Mutating a nanobody against UPF0301 protein Cflav_PD2791

The target is the bacterial UPF0301 protein Cflav_PD2791: MIEIPKFLKGQLLLDSGQLSGSFFQRTVVLVCQHDAEGALGLVLNRDSGNKLGEMVLADLPEQLTDNALYLGGPVQLSALSYLYSDTYLPEASVLPNVELGHSLETLVELGESFSPGKRIKLFAGYAGWSPGQLEEEMKRKAWLTHPATVDLVFDTDPDDLWQYVLKQKGGMYRVLAQMPEDVSLN

The starting nanobody, numbered sequentially along its chain, is: EVQLVESGGGLVEAGGSLRLSCVASGLDSLLLGIAWFRQVPGQEREFVSHIELLGGDIYYADSVKGRFTISRDNAKNAMYLQMNELKPDDTAVYYCAATQDILENGDSDSEYQFWGQGTQVTVSS

In silico complex, binder last:
Amino acid sequence: MIEIPKFLKGQLLLDSGQLSGSFFQRTVVLVCQHDAEGALGLVLNRDSGNKLGEMVLADLPEQLTDNALYLGGPVQLSALSYLYSDTYLPEASVLPNVELGHSLETLVELGESFSPGKRIKLFAGYAGWSPGQLEEEMKRKAWLTHPATVDLVFDTDPDDLWQYVLKQKGGMYRVLAQMPEDVSLN
Amino acid sequence: EVQLVESGGGLVEAGGSLRLSCVASGLDSLLLGIAWFRQVPGQEREFVSHIELLGGDIYYADSVKGRFTISRDNAKNAMYLQMNELKPDDTAVYYCAATQDILENGDSDSEYQFWGQGTQVTVSS
Repeated sequence: MIEIPKFLKGQLLLDSGQLSGSFFQRTVVLVCQHDAEGALGLVLNRDSGNKLGEMVLADLPEQLTDNALYLGGPVQLSALSYLYSDTYLPEASVLPNVELGHSLETLVELGESFSPGKRIKLFAGYAGWSPGQLEEEMKRKAWLTHPATVDLVFDTDPDDLWQYVLKQKGGMYRVLAQMPEDVSLN
Repeated sequence: EVQLVESGGGLVEAGGSLRLSCVASGLDSLLLGIAWFRQVPGQEREFVSHIELLGGDIYYADSVKGRFTISRDNAKNAMYLQMNELKPDDTAVYYCAATQDILENGDSDSEYQFWGQGTQVTVSS
């Protein structure tokens, strides 16, 4: 059976349980870009243990200085990415109300303004796929997919995110969510 | 244009202390490593200390272990080198260096992309 090709921008990729021992074990990845030239994603649930101010030796707005820095993927760990949401960003680049940016200057400007709906998530490095690579990984069932939402990207505890999304999918996915994590093999 | 600026150098008597600081400007992405090196005119640059910024691992040259401490001040977004029990042999120009690449050993000046102009430390006997 030949399936119609599908690009996955705005989807979450969840480790299906086949990525043990890799960077992507039990990860949830937001697909930020996906076309014939490849894909770019950000791992949402790997806290680096660092804050932005520790990685940038310059004055920053206080809000940004203490903002947690996540490991977005193994590619180019010095690359800064941010995800930004506010009350109303219907034309945002990833999905409605989720914008991707890379400019430290723009990030500083976002941190200096006040908005009650503002959400920012910061990343070192990213996940990258060559042309056709993500499609092949999907054929091998390395990833499960789930539509991204603002709440899943910004408001769900990263430590619980993988299991939380699986439980929401229901059925056999609840069983996968309850399996022991294989971290003891370290 | 990324620039590193050192400060805190000066003249000090043997046994004294100095604290060097390093700040960056013009940075457009994250740093992964930052270090102190020193150089006496006519000699090669000598590794002093470095931090792997992701994870926070710290390393010192044997000649300075126990006397020098590299640190960060989160409130001021600066890196410091606290130098105690200074000796005349510590006299040198001290350089802050940084990189956006993953460090291998971190003790070679070739691993660092950005360099300050240096600050003079002079230890009198």

All structures and binding outcomes here come from computation, and none has been measured.

What does S29N/L30I do in the binder's CDR1?

Prediction: The pair is roughly neutral, so the starting sequence remains the working design. Binder L30 nestles among target M55, L69, S78, L80 and A124 and shares a backbone hydrogen bond with S78. Isoleucine, similarly sized and hydrophobic, keeps all of this except L69. Where binder S29 only grazes the target, N29 rests on S78 and A79 and hydrogen-bonds to the L80 backbone. These small changes may offset each other.

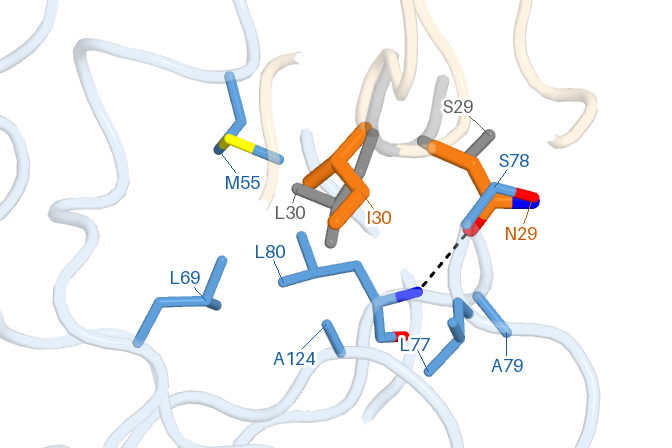
S29N/L30I near target M55, L69, S78, A79 and L80, with old side chains gray, new ones orange and target residues blue. These views use one predicted model apiece and draw its polar contacts as dashes; only those that persist from model to model count as bonds in the text.

How does L30P/L54N fare?

Prediction: It is a large predicted loss, with no reliable bound structure. Proline at binder position 30 constrains the backbone and removes its amide hydrogen, which could disrupt the pairing with target S78. In CDR2, polar asparagine replaces a leucine lying against target M55 and L71. Either mutation could be responsible.

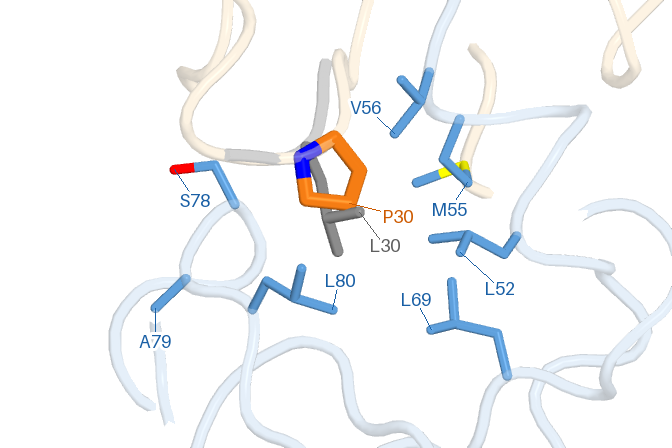
L30P overlaid on the earlier pose, near target M55, S78 and L80.

What happens with L27I/L30D?

Prediction: This candidate is a far poorer predicted binder and has no dependable pose. Binder L27 touches target V56, and isoleucine keeps its hydrophobic character. Aspartate at position 30 is the likelier problem, since it would bury a charge among target M55, L69 and L80, but it is not tested alone.

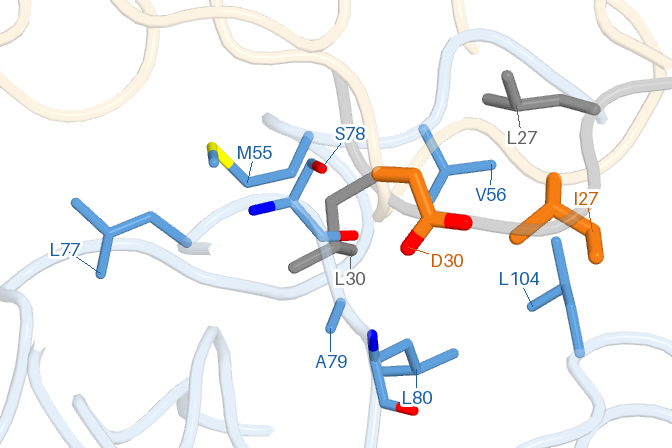
L27I/L30D overlaid on the earlier pose, near target M55, V56 and L80.

What is the effect of S29L/L30W/I34M/G55Q?

Prediction: The set is expected to hurt greatly, and its placement is uncertain. Tryptophan may overfill the hydrophobic site around target L80, and binder position 29 also grows. The other mutations alter binder I34, which meets target L57, and binder G55, whose backbone hydrogen-bonds to target N50. Their effects cannot be separated.

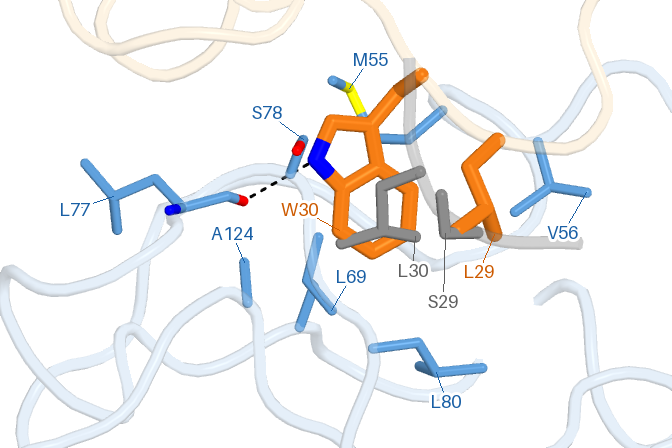
S29L and L30W near target M55, V56, S78 and L80.

How does the binder respond to L31M/L32Y/L53H/Q100S?

Prediction: Affinity is expected to fall sharply, and no credible complex emerges. The mutations span all three CDRs. Binder L31 lies against target L57 and pairs backbones with M55, binder L32 covers target L77 and S78, binder L53 meets target N50 and M55, and binder Q100 meets target S78. With so much disturbed, no single mutation can be blamed.

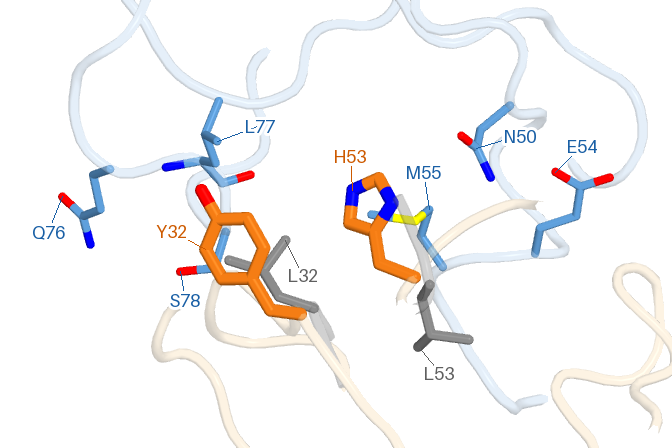
L32Y and L53H overlaid on the earlier pose, near target N50, M55, L77 and S78.

What comes of D28E/L32F?

Prediction: The pair gives a predicted gain and becomes the working design. Binder D28 hardly reaches target L104. The longer glutamate lies against it and hydrogen-bonds to the backbone of helix residues L104 and E105, despite the nearby negative charge of E105. The ring of binder F32 keeps target L77 and S78 and adds M55. Both mutations plausibly contribute.

Elsewhere, binder framework residues R72 and A75 gain hydrogen bonds to the target backbone, while binder L27, L53 and L54 lose their respective contacts with target V56, N50 and L71.

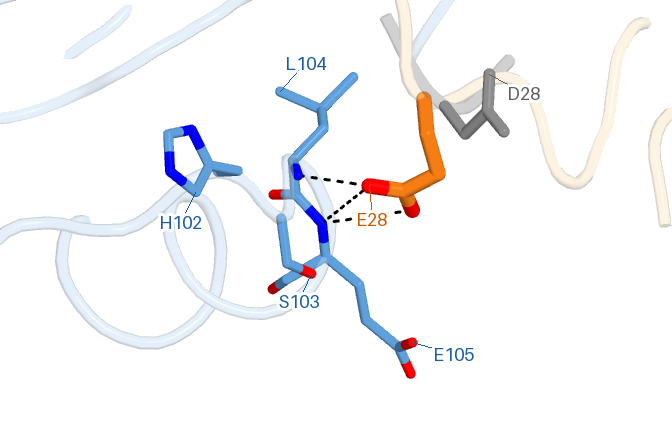
D28E near target S103, L104 and E105.

With E28 and F32 in place, what does S29E/L53I do?

Prediction: It is predicted to be very harmful, leaving no trustworthy pose. Binder S29 only skims target M55, V56 and S78, and binder L53 only skims target N50, E54 and M55, so lost contacts explain little. A charge next to the buried binder L30, or a differently branched side chain in CDR2, might unsettle the loops.

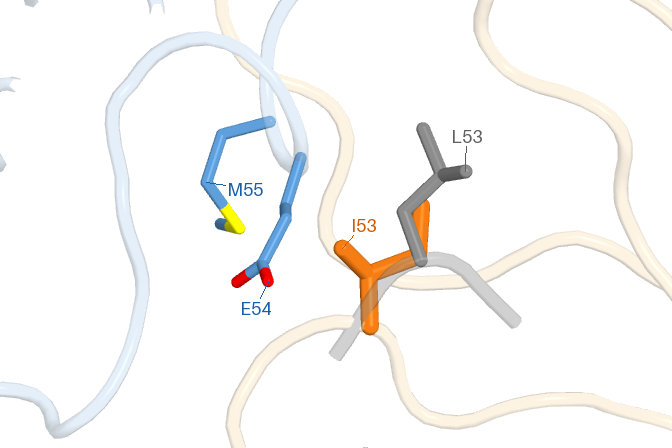
L53I near target E54 and M55.

How does S29A/L30I/F32Y/L54H compare?

Prediction: This candidate is a better predicted binder and takes over as the working design. Binder A29 remains peripheral, and I30 keeps the leucine's contacts, this time including target L69. Binder Y32 stays on target M55 and L77, giving up S78 but hydrogen-bonding to the L77 backbone, a role suited to its hydroxyl. Binder H54 keeps target M55 and gains a hydrogen bond from its backbone to target N50. The new polar contacts may explain the gain, though no mutation is isolated.

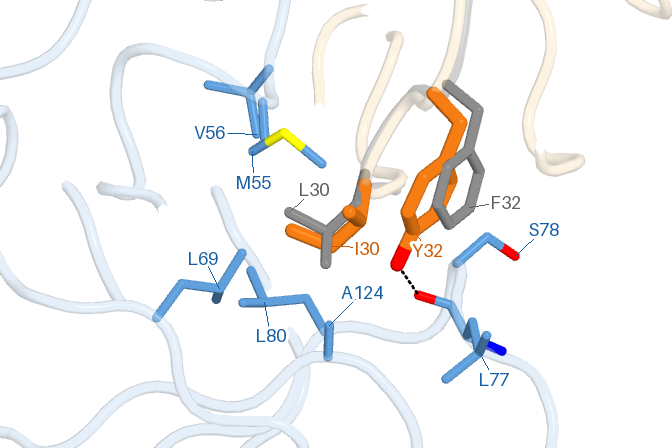
L30I and F32Y near target M55, L69, L77, S78 and L80.

What follows from E28Y/L53H?

Prediction: A large loss is predicted, without a reliable pose. Tyrosine removes the charge near target E105, but its rigid ring may be unable to reproduce the hydrogen bond from binder E28 to the target L104 backbone. Histidine also puts a polar ring at binder position 53, beside target M55, so the cause is ambiguous.

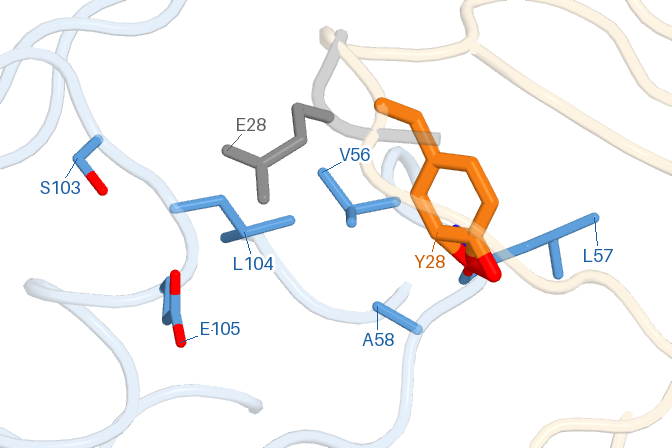
E28Y near target S103, L104 and E105.

What about E28Q/I30Y/L31G/Y32I, all in CDR1?

Prediction: These mutations are expected to reduce affinity steeply, and the binding mode is unresolved. Glutamine at 28 is a mild change. Tyrosine at 30, however, may crowd target M55 and L80, glycine at 31 removes the side chain lying on target L57, and isoleucine at 32 has no hydroxyl to offer the target L77 backbone.

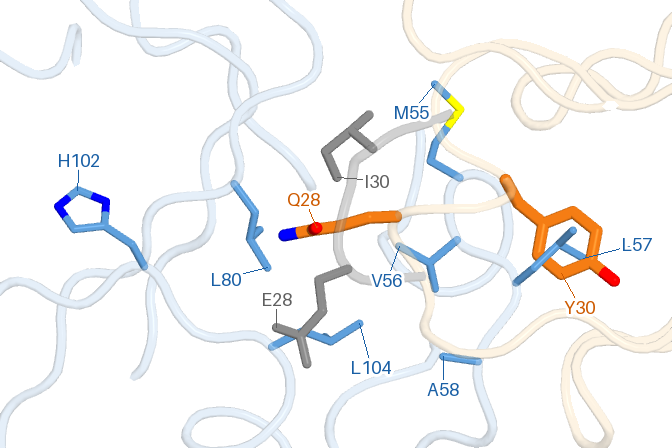
E28Q and I30Y overlaid on the earlier pose, near target M55, L80 and L104.

Where does L27G/I30Y lead?

Prediction: It leads to a much poorer predicted binder with no convincing pose. In the working design, binder L27 rests on target L57, and glycine removes that side chain while making CDR1 more flexible. Tyrosine again brings a large ring to binder position 30. Crowding there fits the results so far, though a looser loop could matter too.

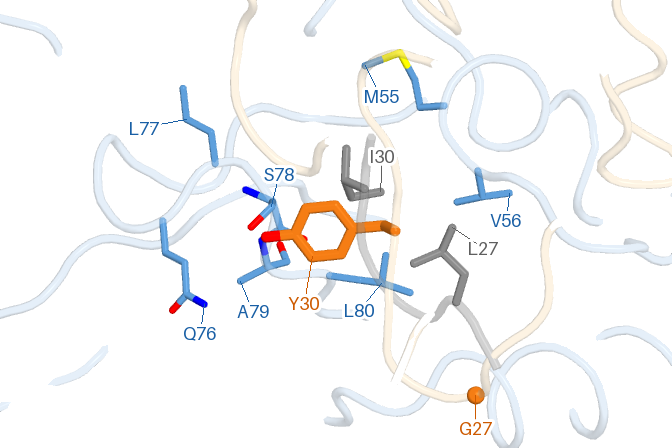
L27G/I30Y overlaid on the earlier pose, near target M55, V56, S78 and L80.

What does the model make of A29L/L31E?

Prediction: The pair is expected to hurt badly and yields no dependable complex. Glutamate puts a charge where binder L31 meets hydrophobic target L57, and might also disturb its backbone bond with target M55. Leucine adds bulk at binder position 29, which may have little room even though alanine makes scant contact.

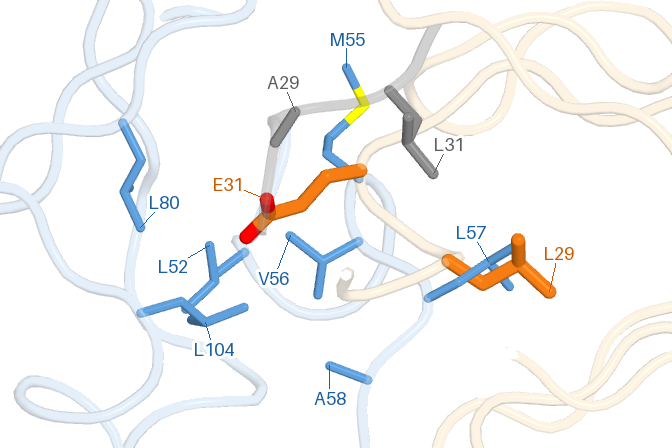
A29L/L31E overlaid on the earlier pose, near target M55, V56 and L57.

How does L27G/E28Y/L31V/Y32T turn out?

Prediction: It is a severe predicted loss, with the pose in doubt. Shrinking binder L27 and L31 probably strips hydrophobic cover from target L57. Binder position 28 loses the carboxylate that reaches target L104, and threonine at 32 is likely too short to span target M55 and L77. Any of these could contribute.

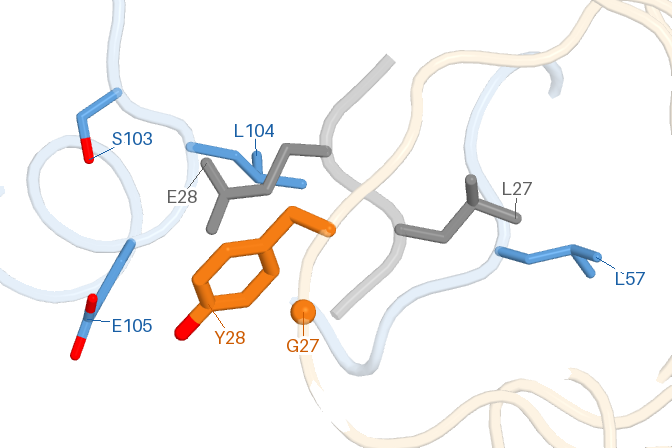
L27G and E28Y overlaid on the earlier pose, near target L57, L104 and E105.

What is the result of L27T/L53P?

Prediction: The combination is predicted to be strongly harmful, and no reliable pose is found. Threonine offers target L57 a shorter, more polar partner than binder L27. Binder L53 has little direct contact to lose, but proline could reshape CDR2 and pull neighboring H54 away from target N50 and M55.

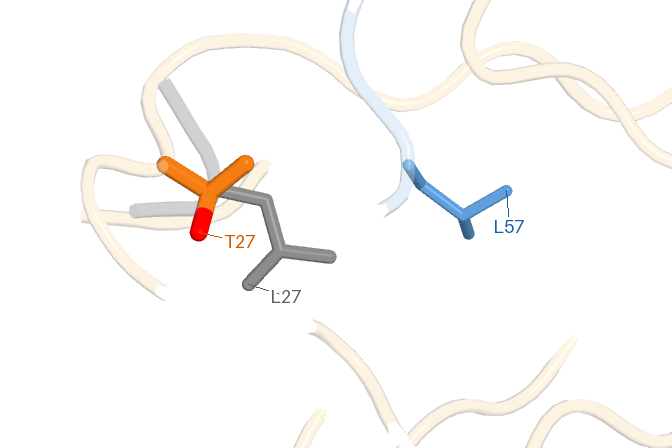
L27T overlaid on the earlier pose, near target L57.

What should be expected of E28D/I30E/L31W/Y32F?

Prediction: Affinity is expected to drop greatly, with no credible bound structure. Binder D28 and F32 have each appeared in a working design, so suspicion falls mainly on the other mutations. Glutamate at 30 would carry a charge into the site lined by target M55, L69 and L80, and tryptophan at 31 may be too bulky beside target L57.

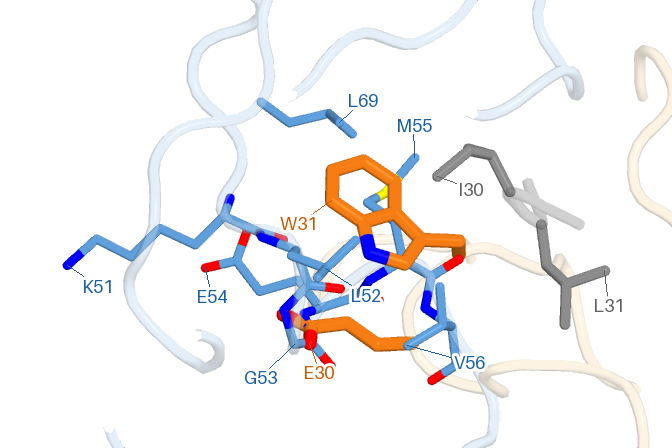
I30E and L31W overlaid on the earlier pose, near target M55, V56 and L69.

How does L27F/L53F perform?

Prediction: It is a far poorer predicted binder, although it does have a modelled pose. Binder F27 keeps the contact with target L57, and F53 settles against target M55 and L57, more than leucine did. However, binder E28 loses its hydrogen bond to the target L104 backbone, and binder H54 bonds to target N50 through its side chain instead of its backbone. The rings may displace their neighbors, but these contacts do not fully explain so large a loss.

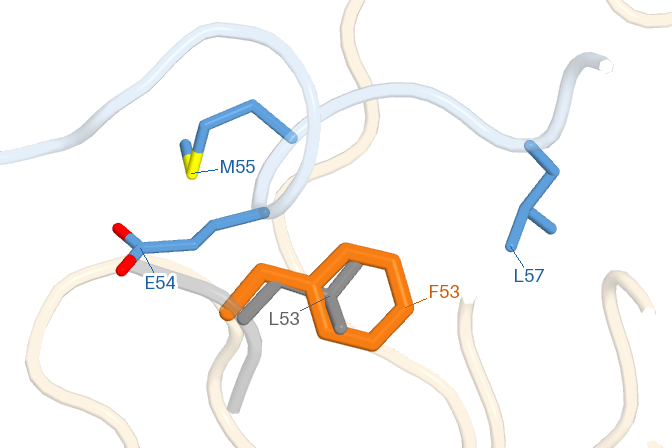
L53F near target E54, M55 and L57.

What does I30L/L31D do?

Prediction: It gives a large predicted loss and no trustworthy pose. Leucine at binder position 30 fits well in earlier working designs, which points to L31D as the probable cause. A short, charged aspartate is a poor substitute for leucine against hydrophobic target L57.

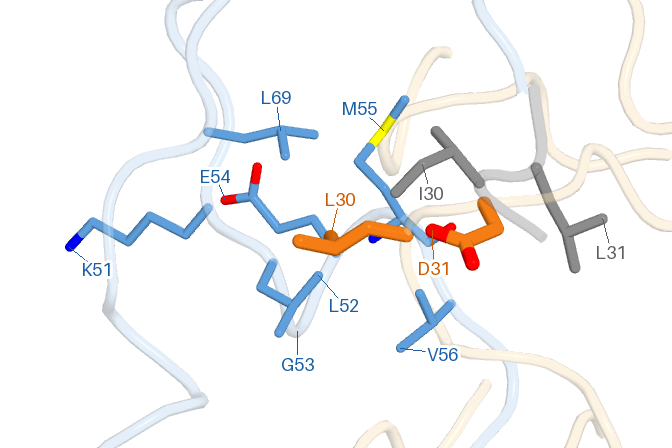
I30L/L31D overlaid on the earlier pose, near target M55, V56 and L69.

The best design overall carries D28E/S29A/L30I/L32Y/L54H. It is a better predicted binder than the start, with a confidently modelled interface: EVQLVESGGGLVEAGGSLRLSCVASGLEAILYGIAWFRQVPGQEREFVSHIELHGGDIYYADSVKGRFTISRDNAKNAMYLQMNELKPDDTAVYYCAATQDILENGDSDSEYQFWGQGTQVTVSS

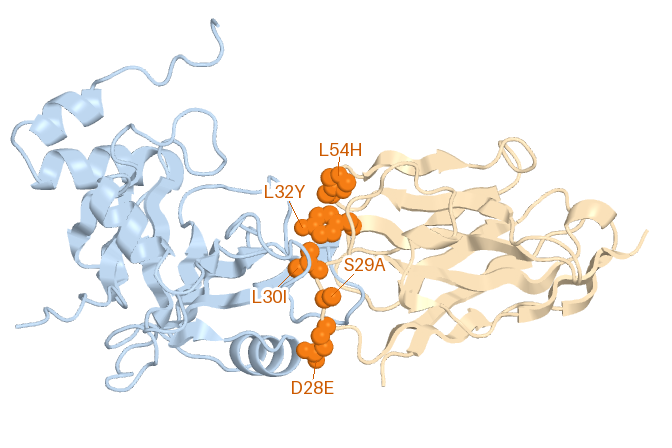
The final complex, with the target pale blue, the binder pale orange and side chains that differ from the start as orange spheres.

So what does this target want from a binder?

The predictions favor a largely hydrophobic CDR1 held by backbone hydrogen bonds to target M55 and S78. Binder position 30 suits leucine or isoleucine, seated among target M55, L69, L80 and A124. Binder L31, together with A24, L27 and I34, covers target L57. Around this core, the favored residues are glutamate at 28 reaching target L104, a small residue at 29, tyrosine at 32 against target M55 and L77, and histidine at 54 near target N50 and M55. Binder framework residues R72 and N74 to N77 add contacts along target G53 to L60.

The predictions disfavor charges, proline or large rings at binder position 30, and leucine or glutamate at 29. Every candidate replacing binder L27, L31 or L53 is a large predicted loss, even though L53 makes little contact. Because the mutations always come in groups, these preferences are inferences from combinations.